# Substitutions in an antibody Fv directed at TusB

The target is the bacterial sulfurtransferase complex subunit TusB: MLHIVNKSPYERNSLESCLRLASKGSAVLLIEDGVYGATKGGSFEGKVLAAMADVKVYALAPDLSARGMADRVLDGVSVVDYGGFVDLVAEHTNCQSWL

The starting binder is an antibody Fv: VH: EVQLVESGGGLVQPGGSLRLSCAASGFTFSNYSMNWVRQAPGKGLEWVGEILVKLLKYTTHYAESVKGRFTISRDDSKNSLYLQMNSLKTEDTAVYYCARGPQVRIAGEESDGGIQPWGQGTTVTVSS VL: DIVMTQTPLSLSVTPGQPASISCKSSQSLLSITGIQLLNWVLQKPGQSPQRLIYEASKRASGVPDRFSGSGSGTDFTLKISRVEAEDVGVYYCMQKRKPSTFGQGTKLEIK

The predicted pose of the binder on its target:
């Protein structure tokens, strides 16, 4: 399962709900304002780090760069370009968007 | 009931053009990537191309054999997929199927259980 | 393009007996997320194709449990534990990298 989160964890519970409900071995892709969940020093850092024991977390590079966060990404988060975003979605039979 | 219905096939001369349509019903069309697959008479299946969902800017990919000649498009408001075929060759003669691809659903919506339905096909014959 | 090679190309099976179809790819089908990018598709006589197996080993909804898929990397197998008359048709493996490609097909017949 690929989960896609586009809302900031500081504005919505979408990321927290996604991480709570995602099965082991799921992938979580952070796009748009969701990339705030992939950065160091935020209040969600601990929850994201703990969840990465069970899920693989990705963040979209253009969205990180647009927010000035490309150098603040949490260890263990995989940064993908737009082509990687396309591949992630196309590779999964089902993707789930958390709005 | 999930349905895909192709139309627009017919007889066309080499170098001609033809536009195929695929009408979708029974599911949220805009959530799915869509594919065209063809089968020449007495031959196996050949992937033609795909178009992704709006989230991925409707990105398209094509088989090398059709690249530059075929264009895939979709209209989510009409639940329709299209294949514009230009500069047709005799080797493009085939039954053309549309096929539903991967889903991007909103959290809480039901999964399709890995089903990717195919249409019944429409026949394109390219002959002098 | 990734070449998909199926063996055998034709298979004649007594009802109730097992069947096995091999599919080999010219490149690894293991994705960055650990998914095997391989589907199995059946085309019954006079019908449109239908997907049987996705991600190498997962059955699509409505597919009987006598169908199973296995394999990884470049070597994949579809097994039918007990062949029934309704299983006749042509079986294709399909890889999901772009551009996608199919194997040549394996025709299954009842003896």
């Amino acid at each position: 399962m690929l989960h896609i989160v586009n809302k900031s964890p500081y504005e919505r519970n979408s990321l927290e709900s996604c991480l709570r409900l995602a099965s082991k071995g799921s992938a979580v892709l952070l796009i748009e304002d969701g990339v705030y969940g992939a950065t160091k020093g935020g209040s969600f850092e601990g929850k994201v780090l703990a969840a990465m024991a069970d899920v693989k977390v990705y963040a979209l590079a253009p969205d990180l760069s647009a927010r000035g966060m490309a150098d603040r990404v949490l260890d263990g988060v995989s940064v993908v370009d737009y082509g990687g975003f396309v591949d992630l979605v196309a590779e999964h039979t089902n993707c789930q968007s958390w709005l | 009931e999930v349905q895909l219905v192709e139309s627009g096939g017919g007889l066309v001369q080499p170098g001609g053009s033809l536009r195929l349509s695929c009408a979708a019903s029974g599911f949220t069309f805009s959530n799915y990537s869509m594919n065209w697959v063809r089968q020449a008479p007495g031959k196996g299946l050949e992937w033609v191309g795909e178009i992704l969902v709006k989230l991925l800017k409707y990105t398209t990919h094509y088989a090398e054999s059709v690249k530059g000649r075929f264009t895939i498009s979709r209209d989510d408001s009409k639940n329709s997929l299209y294949l514009q075929m230009n500069s047709l060759k005799t080797e493009d003669t085939a039954v053309y199927y549309c096929a539903r691809g991967p889903q991007v659903r909103i959290a809480g919506e039901e999964s399709d259980g890995g089903i990717q339905p195919w249409g019944q096909g429409t026949t394109v014959t390219v002959s002098s | 393009d990734i070449v998909m090679t199926q063996t055998p190309l034709s298979l004649s099976v007594t009802p109730g007996q097992p069947a096995s179809i091999s599919c080999k790819s010219s490149q690894s089908l293991l994705s960055i997320t650990g998914i095997q990018l391989l589907n199995w598709v059946l085309q019954k006589p006079g019908q449109s194709p239908q997907r049987l197996i996705y991600e190498a080993s997962k059955r699509a909804s409505g597919v009987p449990d006598r169908f199973s898929g296995s394999g990884s990397g470049t070597d994949f197998t579809l097994k039918i534990s007990r062949v029934e008359a309704e299983d006749v048709g042509v079986y294709y493996c399909m890889q999901k990298r772009k551009p996608s490609t199919f194997g040549q097909g394996t025709k299954l017949e009842i003896k």

Residues are numbered sequentially along each chain shown, not by an antibody scheme. Every structure and outcome here is computed, with no laboratory measurement behind it.

The site on TusB includes a helix spanning Tyr82 to Glu91, a short loop at His92 and Thr93, and a strand from Asn94 to Trp98. In the starting model, CDR-H2 lies against the helix, CDR-H3 pairs its backbone with the strand, and CDR-L1 meets target Tyr58, Glu91 and His92. Each mutant is built on, and compared with, the best design so far, called the incumbent.

## Heavy-chain p.Lys57Arg

Heavy-chain Lys57 in CDR-H2 rests against target Tyr82. For binding to TusB, p.Lys57Arg is predicted to be detrimental. The mutant cannot be placed reliably, so its contacts are unknown. Since the charge is conserved, the bulkier guanidinium group may be the difficulty.

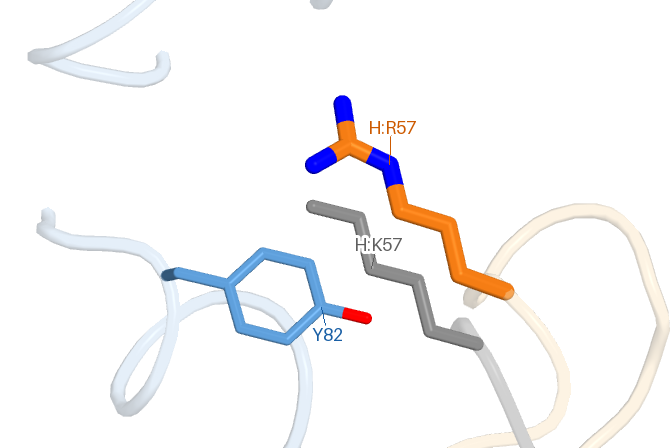
Heavy-chain p.Lys57Arg is shown beside target Tyr82, with the old side chain gray, the new one orange and target residues blue. Here and below, any dashes link polar atoms that lie close in one sampled model; the discussion ignores those that don't recur across predictions.

## Heavy-chain p.Arg105Pro

Heavy-chain Arg105 in CDR-H3 pairs its backbone with those of target Cys95 and Ser97, and both contacts and hydrogen-bonds to target Gln96. Note that p.Arg105Pro is expected to weaken the complex greatly. No dependable binding geometry emerges. Proline lacks an amide hydrogen and restricts the backbone, so it probably disrupts the strand pairing.

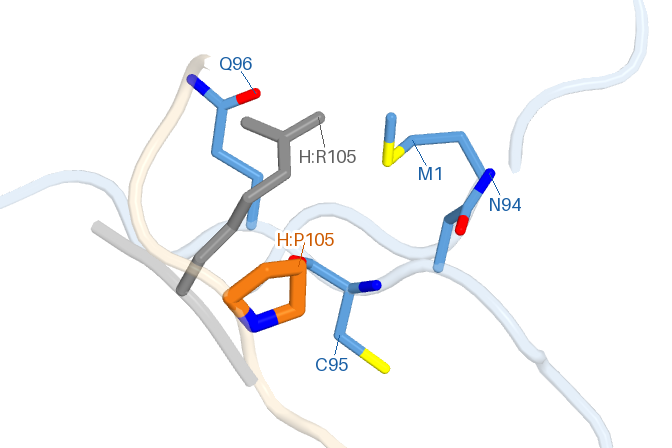
Heavy-chain p.Arg105Pro is shown with target Asn94, Cys95 and Gln96.

## Light-chain p.Ile35Glu

Light-chain Ile35 in CDR-L1 lies against target His92. When the binder is modified through p.Ile35Glu, its predicted affinity falls. The model is unsure how this mutant docks, but a carboxylate, which is costly to strip of water, may be a poor replacement for a nonpolar contact.

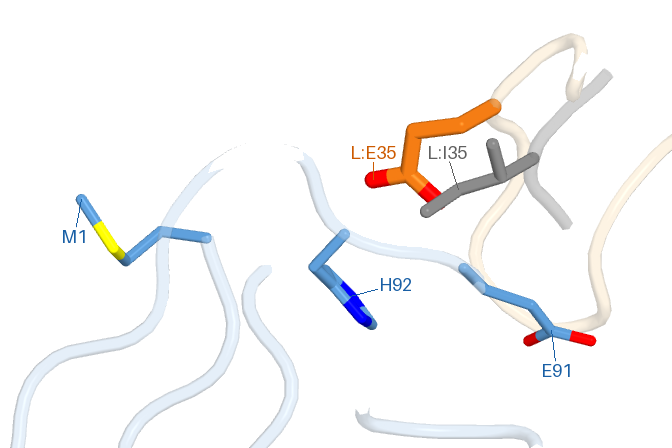
Light-chain p.Ile35Glu is shown with target Glu91 and His92.

## Heavy-chain p.Lys57Phe + p.Val104Met

Heavy-chain Lys57 touches target Tyr82, while heavy-chain Val104 in CDR-H3 touches target Cys95. Upon p.Lys57Phe + p.Val104Met, the complex is predicted to form far less readily. There is no trustworthy pose to inspect. Added bulk at either position could interfere, and the two effects cannot be separated.

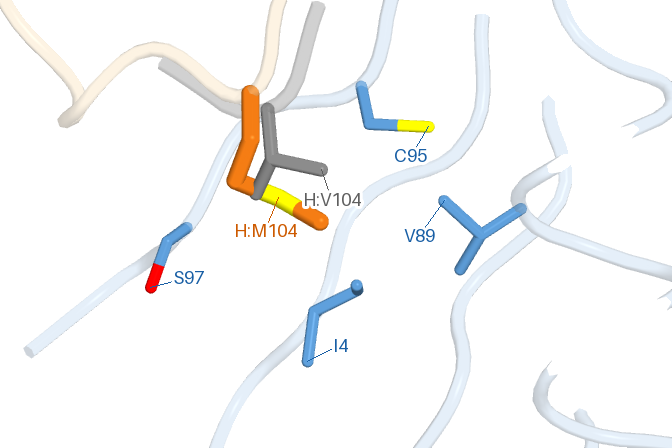
Heavy-chain p.Val104Met is shown with target Ile4, Val89, Cys95 and Ser97.

## Heavy-chain p.Arg105Phe

This substitution puts an aromatic ring in place of heavy-chain Arg105, which pairs with the target strand and bonds to its Gln96. One would expect the mutant, compared with the incumbent, to bind more weakly. Its placement is uncertain. Phenylalanine keeps an amide hydrogen but lacks arginine's polar groups, which may explain a loss milder than with proline.

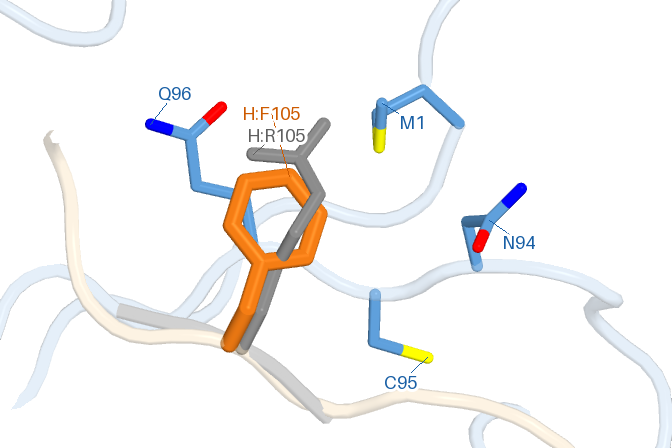
Heavy-chain p.Arg105Phe is shown with target Asn94, Cys95 and Gln96.

## Heavy-chain p.Ala107Asp

Heavy-chain Ala107 in CDR-H3 shares a backbone hydrogen bond with target Ser97 and nestles against target Gln96 and Trp98. For binding to TusB, p.Ala107Asp is predicted to be strongly detrimental. The model settles on no reliable arrangement, but a site that suits a methyl group plausibly resists a larger, charged one. The starting design remains the incumbent.

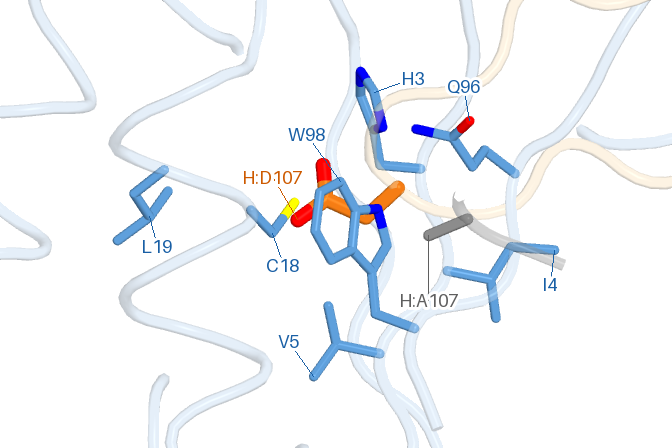
Heavy-chain p.Ala107Asp, laid onto the earlier design's pose, is shown with target Ile4, Val5, Leu19, Gln96 and Trp98.

## Light-chain p.Ile32Arg

Light-chain Ile32 in CDR-L1 only grazes target Tyr58, Leu88 and Glu91. Note that p.Ile32Arg is expected to strengthen the complex, and this mutant becomes the incumbent.

The arginine lies along target Tyr58 and Leu88 and forms a salt bridge with target Asp87. Its long side chain probably helps by supplying both packing surface and a complementary charge. Elsewhere, light-chain Glu55 gains a hydrogen bond to target Thr93, while light-chain Lys96 loses one to the backbone of target Ala90.

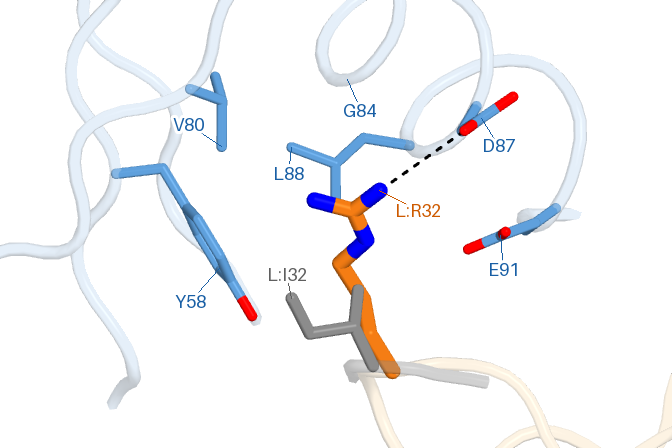
Light-chain p.Ile32Arg is shown with target Tyr58, Asp87, Leu88 and Glu91.

## Heavy-chain p.Pro102Asn

In the incumbent, heavy-chain Pro102 of CDR-H3 makes only glancing contact with target Val89, Ala90, His92 and Thr93. With the binder modified through p.Pro102Asn, its computed affinity rises sharply, and the substitution is carried forward alongside light-chain Arg32.

The asparagine hydrogen-bonds to the backbone of target Ala90 and His92 and sits against target His92 and Thr93. The end of a helix often exposes unpaired backbone groups, and an amide side chain can likely satisfy them where proline cannot.

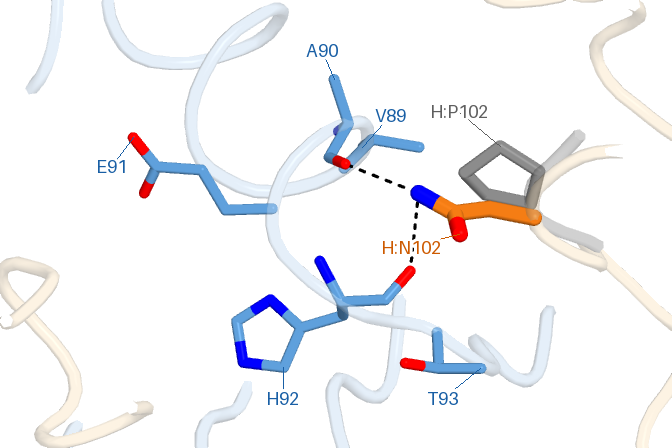
Heavy-chain p.Pro102Asn is shown with target Ala90, His92 and Thr93.

## Heavy-chain p.Leu56Asn

Heavy-chain Leu56 in CDR-H2 covers target Phe85, Val86 and Val89, and its backbone hydrogen-bonds to target Tyr82. Upon p.Leu56Asn, the complex is predicted to form much less readily.

Of these partners, the asparagine keeps only Val89. Heavy-chain Lys57 also loses contact with target Tyr82, as does light-chain Arg32 with target Tyr58. A polar amide appears ill suited to this hydrophobic face of the helix.

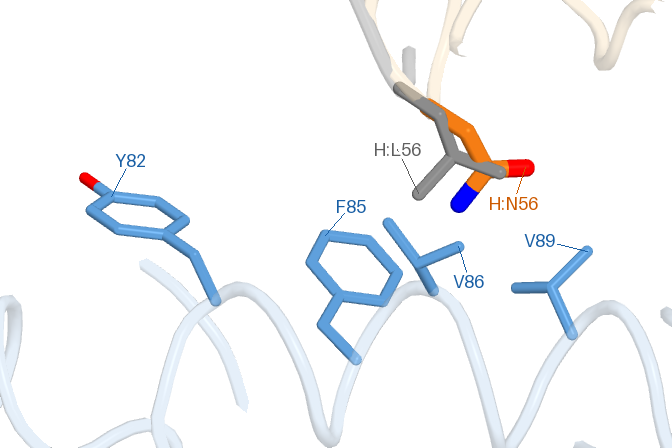
Heavy-chain p.Leu56Asn is shown with target Tyr82, Phe85, Val86 and Val89.

## Heavy-chain p.Asn102Pro + light-chain p.Ile35Thr

Heavy-chain Asn102 bonds to the backbone of target Ala90 and His92, and light-chain Ile35 leans on the same histidine. One would expect the p.Asn102Pro + p.Ile35Thr mutant to bind far more weakly than the incumbent.

The restored proline loses those hydrogen bonds, and the threonine merely brushes target Glu91. Heavy-chain Gln103 loses its backbone bond to target Thr93, although heavy-chain Leu52 gains contact with target Val86. The earlier single substitution at heavy-chain position 102 suggests that proline explains much of the loss; the threonine's share is unknown.

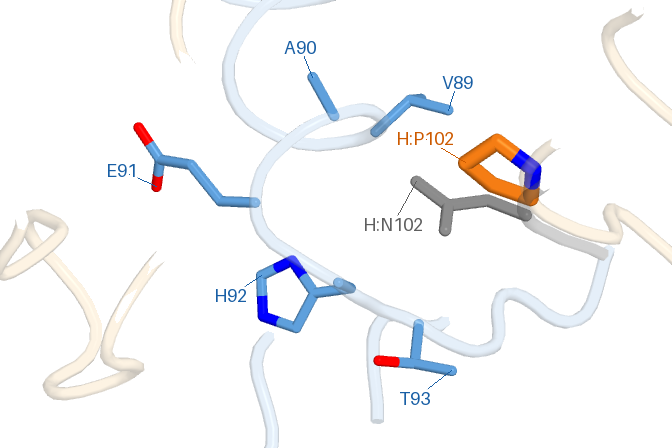
Heavy-chain p.Asn102Pro is shown with target Val89, Ala90, His92 and Thr93.

## Light-chain p.Ser31Phe

Light-chain Ser31 in CDR-L1 scarcely reaches target Glu91 in the incumbent. For binding to TusB, p.Ser31Phe is predicted to be highly detrimental. The ring meets target Asp87, Leu88, Glu91 and His92, so the added contacts do not explain the result. It may crowd the loop or shield acidic groups from water.

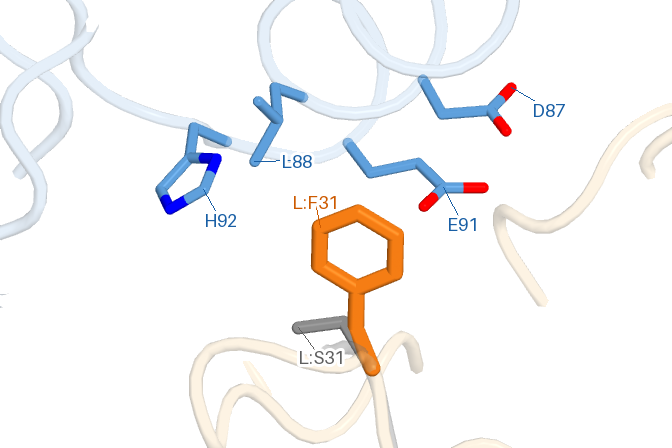
Light-chain p.Ser31Phe is shown with target Asp87, Leu88, Glu91 and His92.

## Heavy-chain p.Gln103Asn

Heavy-chain Gln103 in CDR-H3 pairs with the backbone of target Thr93 and Cys95 and also hydrogen-bonds to target Asn94. Note that p.Gln103Asn is expected to weaken the complex. The backbone pairing survives, but the bond to target Asn94 disappears, probably because asparagine is one methylene shorter.

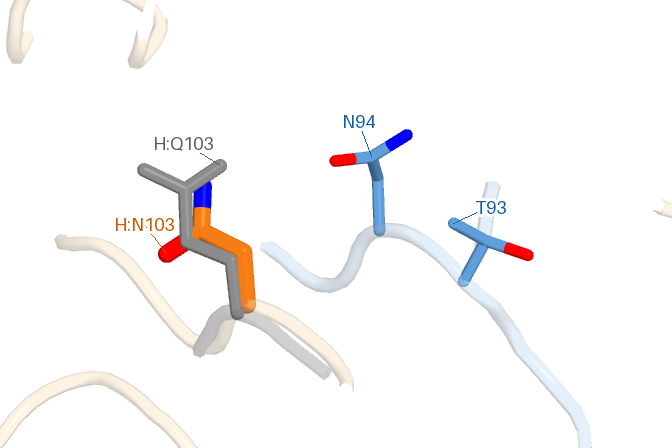
Heavy-chain p.Gln103Asn is shown with target Thr93 and Asn94.

## Light-chain p.Thr33Val

Light-chain Thr33 in CDR-L1 contacts target Tyr58 and His92 and hydrogen-bonds to the histidine. When the binder is modified through p.Thr33Val, its predicted affinity falls steeply.

Valine still touches target His92 but loses the hydrogen bond and the tyrosine contact. A new salt bridge between light-chain Arg32 and target Glu91 does not compensate. Because threonine and valine have similar shapes, the hydroxyl is the likely difference.

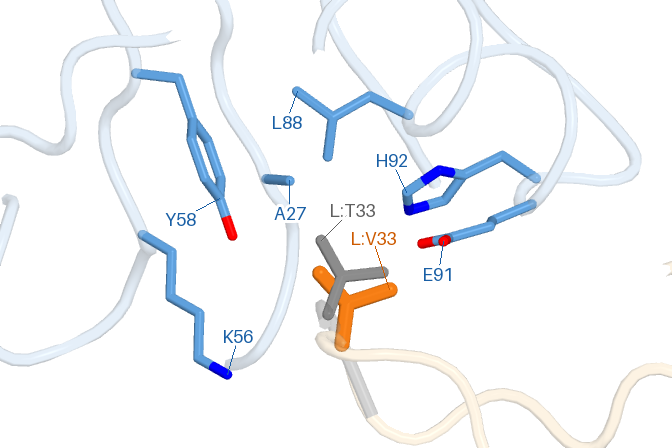
Light-chain p.Thr33Val is shown with target Ala27, Tyr58 and His92.

## Heavy-chain p.Leu56Val + light-chain p.Gly34Asp

Heavy-chain Leu56 covers the target helix's hydrophobic face, whereas light-chain Gly34 in CDR-L1 has no consistent target partner. Upon p.Leu56Val + p.Gly34Asp, the complex is predicted to form more readily, and both substitutions enter the incumbent.

Valine retains target Phe85, Val86 and Val89, though not the backbone bond to target Tyr82. The aspartate forms a salt bridge with target Lys56, and heavy-chain Leu52 gains contact with target Ala90. A new charge pair with hydrophobic packing preserved is a plausible explanation, but neither substitution is tested alone.

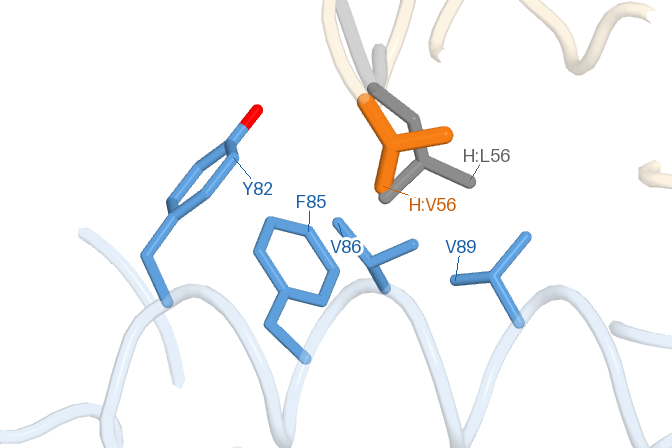
Heavy-chain p.Leu56Val is shown with target Tyr82, Phe85, Val86 and Val89.

## Heavy-chain p.Lys57Ile + light-chain p.Glu55Asn

Heavy-chain Lys57 rests on target Tyr82, and light-chain Glu55 in CDR-L2 hydrogen-bonds to target Thr93. One would expect the p.Lys57Ile + p.Glu55Asn mutant to bind much more weakly than the incumbent, which is retained.

Isoleucine keeps the tyrosine contact, while the shorter asparagine hardly reaches target Thr93. The missing hydrogen bond may matter, but so may the removal of lysine.

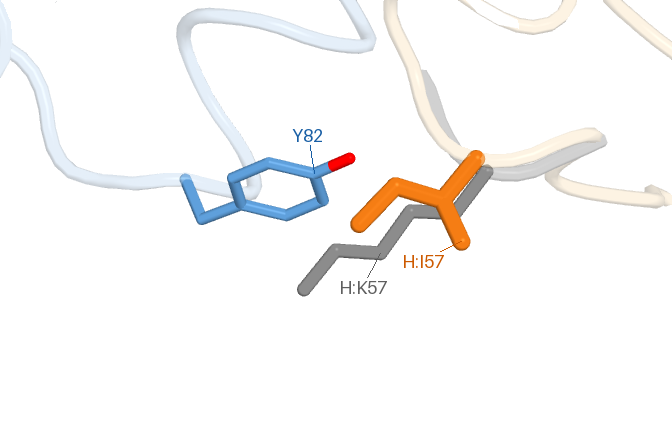
Heavy-chain p.Lys57Ile is shown with target Tyr82.

## The resulting design

The best design overall is: VH: EVQLVESGGGLVQPGGSLRLSCAASGFTFSNYSMNWVRQAPGKGLEWVGEILVKLVKYTTHYAESVKGRFTISRDDSKNSLYLQMNSLKTEDTAVYYCARGNQVRIAGEESDGGIQPWGQGTTVTVSS VL: DIVMTQTPLSLSVTPGQPASISCKSSQSLLSRTDIQLLNWVLQKPGQSPQRLIYEASKRASGVPDRFSGSGSGTDFTLKISRVEAEDVGVYYCMQKRKPSTFGQGTKLEIK

It carries heavy-chain p.Leu56Val + p.Pro102Asn and light-chain p.Ile32Arg + p.Gly34Asp. Its predicted binding is far better than that of the starting design, and its interface is modelled with confidence.

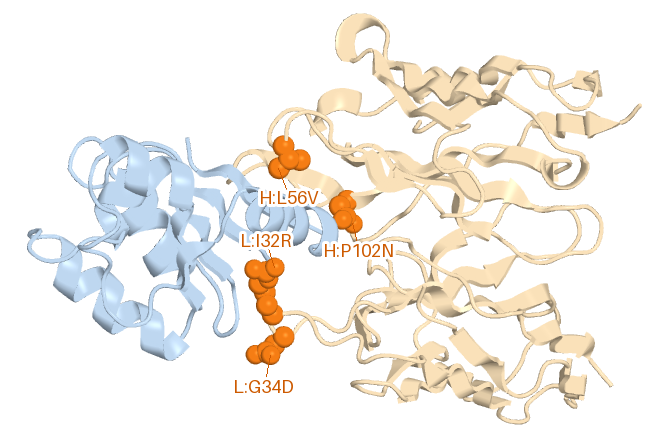
The whole final complex is shown with TusB pale blue, the binder pale orange and the side chains that differ from the start as orange spheres.

## What TusB asks of a binder

Along the target strand and the loop before it, the predictions favor a CDR-H3 that pairs backbone to backbone through heavy-chain positions 103, 105 and 107. The preferred heavy-chain side chains are Asn102 for the backbone at the helix end, Gln103 for its reach to target Asn94, Arg105 beside target Gln96, and a small Ala107. On the helix, they favor an aliphatic residue at heavy-chain position 56 over target Phe85, Val86 and Val89, with heavy-chain Lys57 kept beside target Tyr82.

In the light chain, they favor Arg32 opposite target Asp87, and the hydroxyl of Thr33 and the nonpolar Ile35 against target His92. Light-chain Asp34 facing target Lys56 and light-chain Glu55 facing target Thr93 also appear useful, though that evidence comes from paired substitutions.

The predictions disfavor proline within the paired strand, aspartate at heavy-chain position 107, glutamate at light-chain position 35, a polar amide on the hydrophobic helix face, and a bulky ring at light-chain position 31, even though the ring touches more of the target.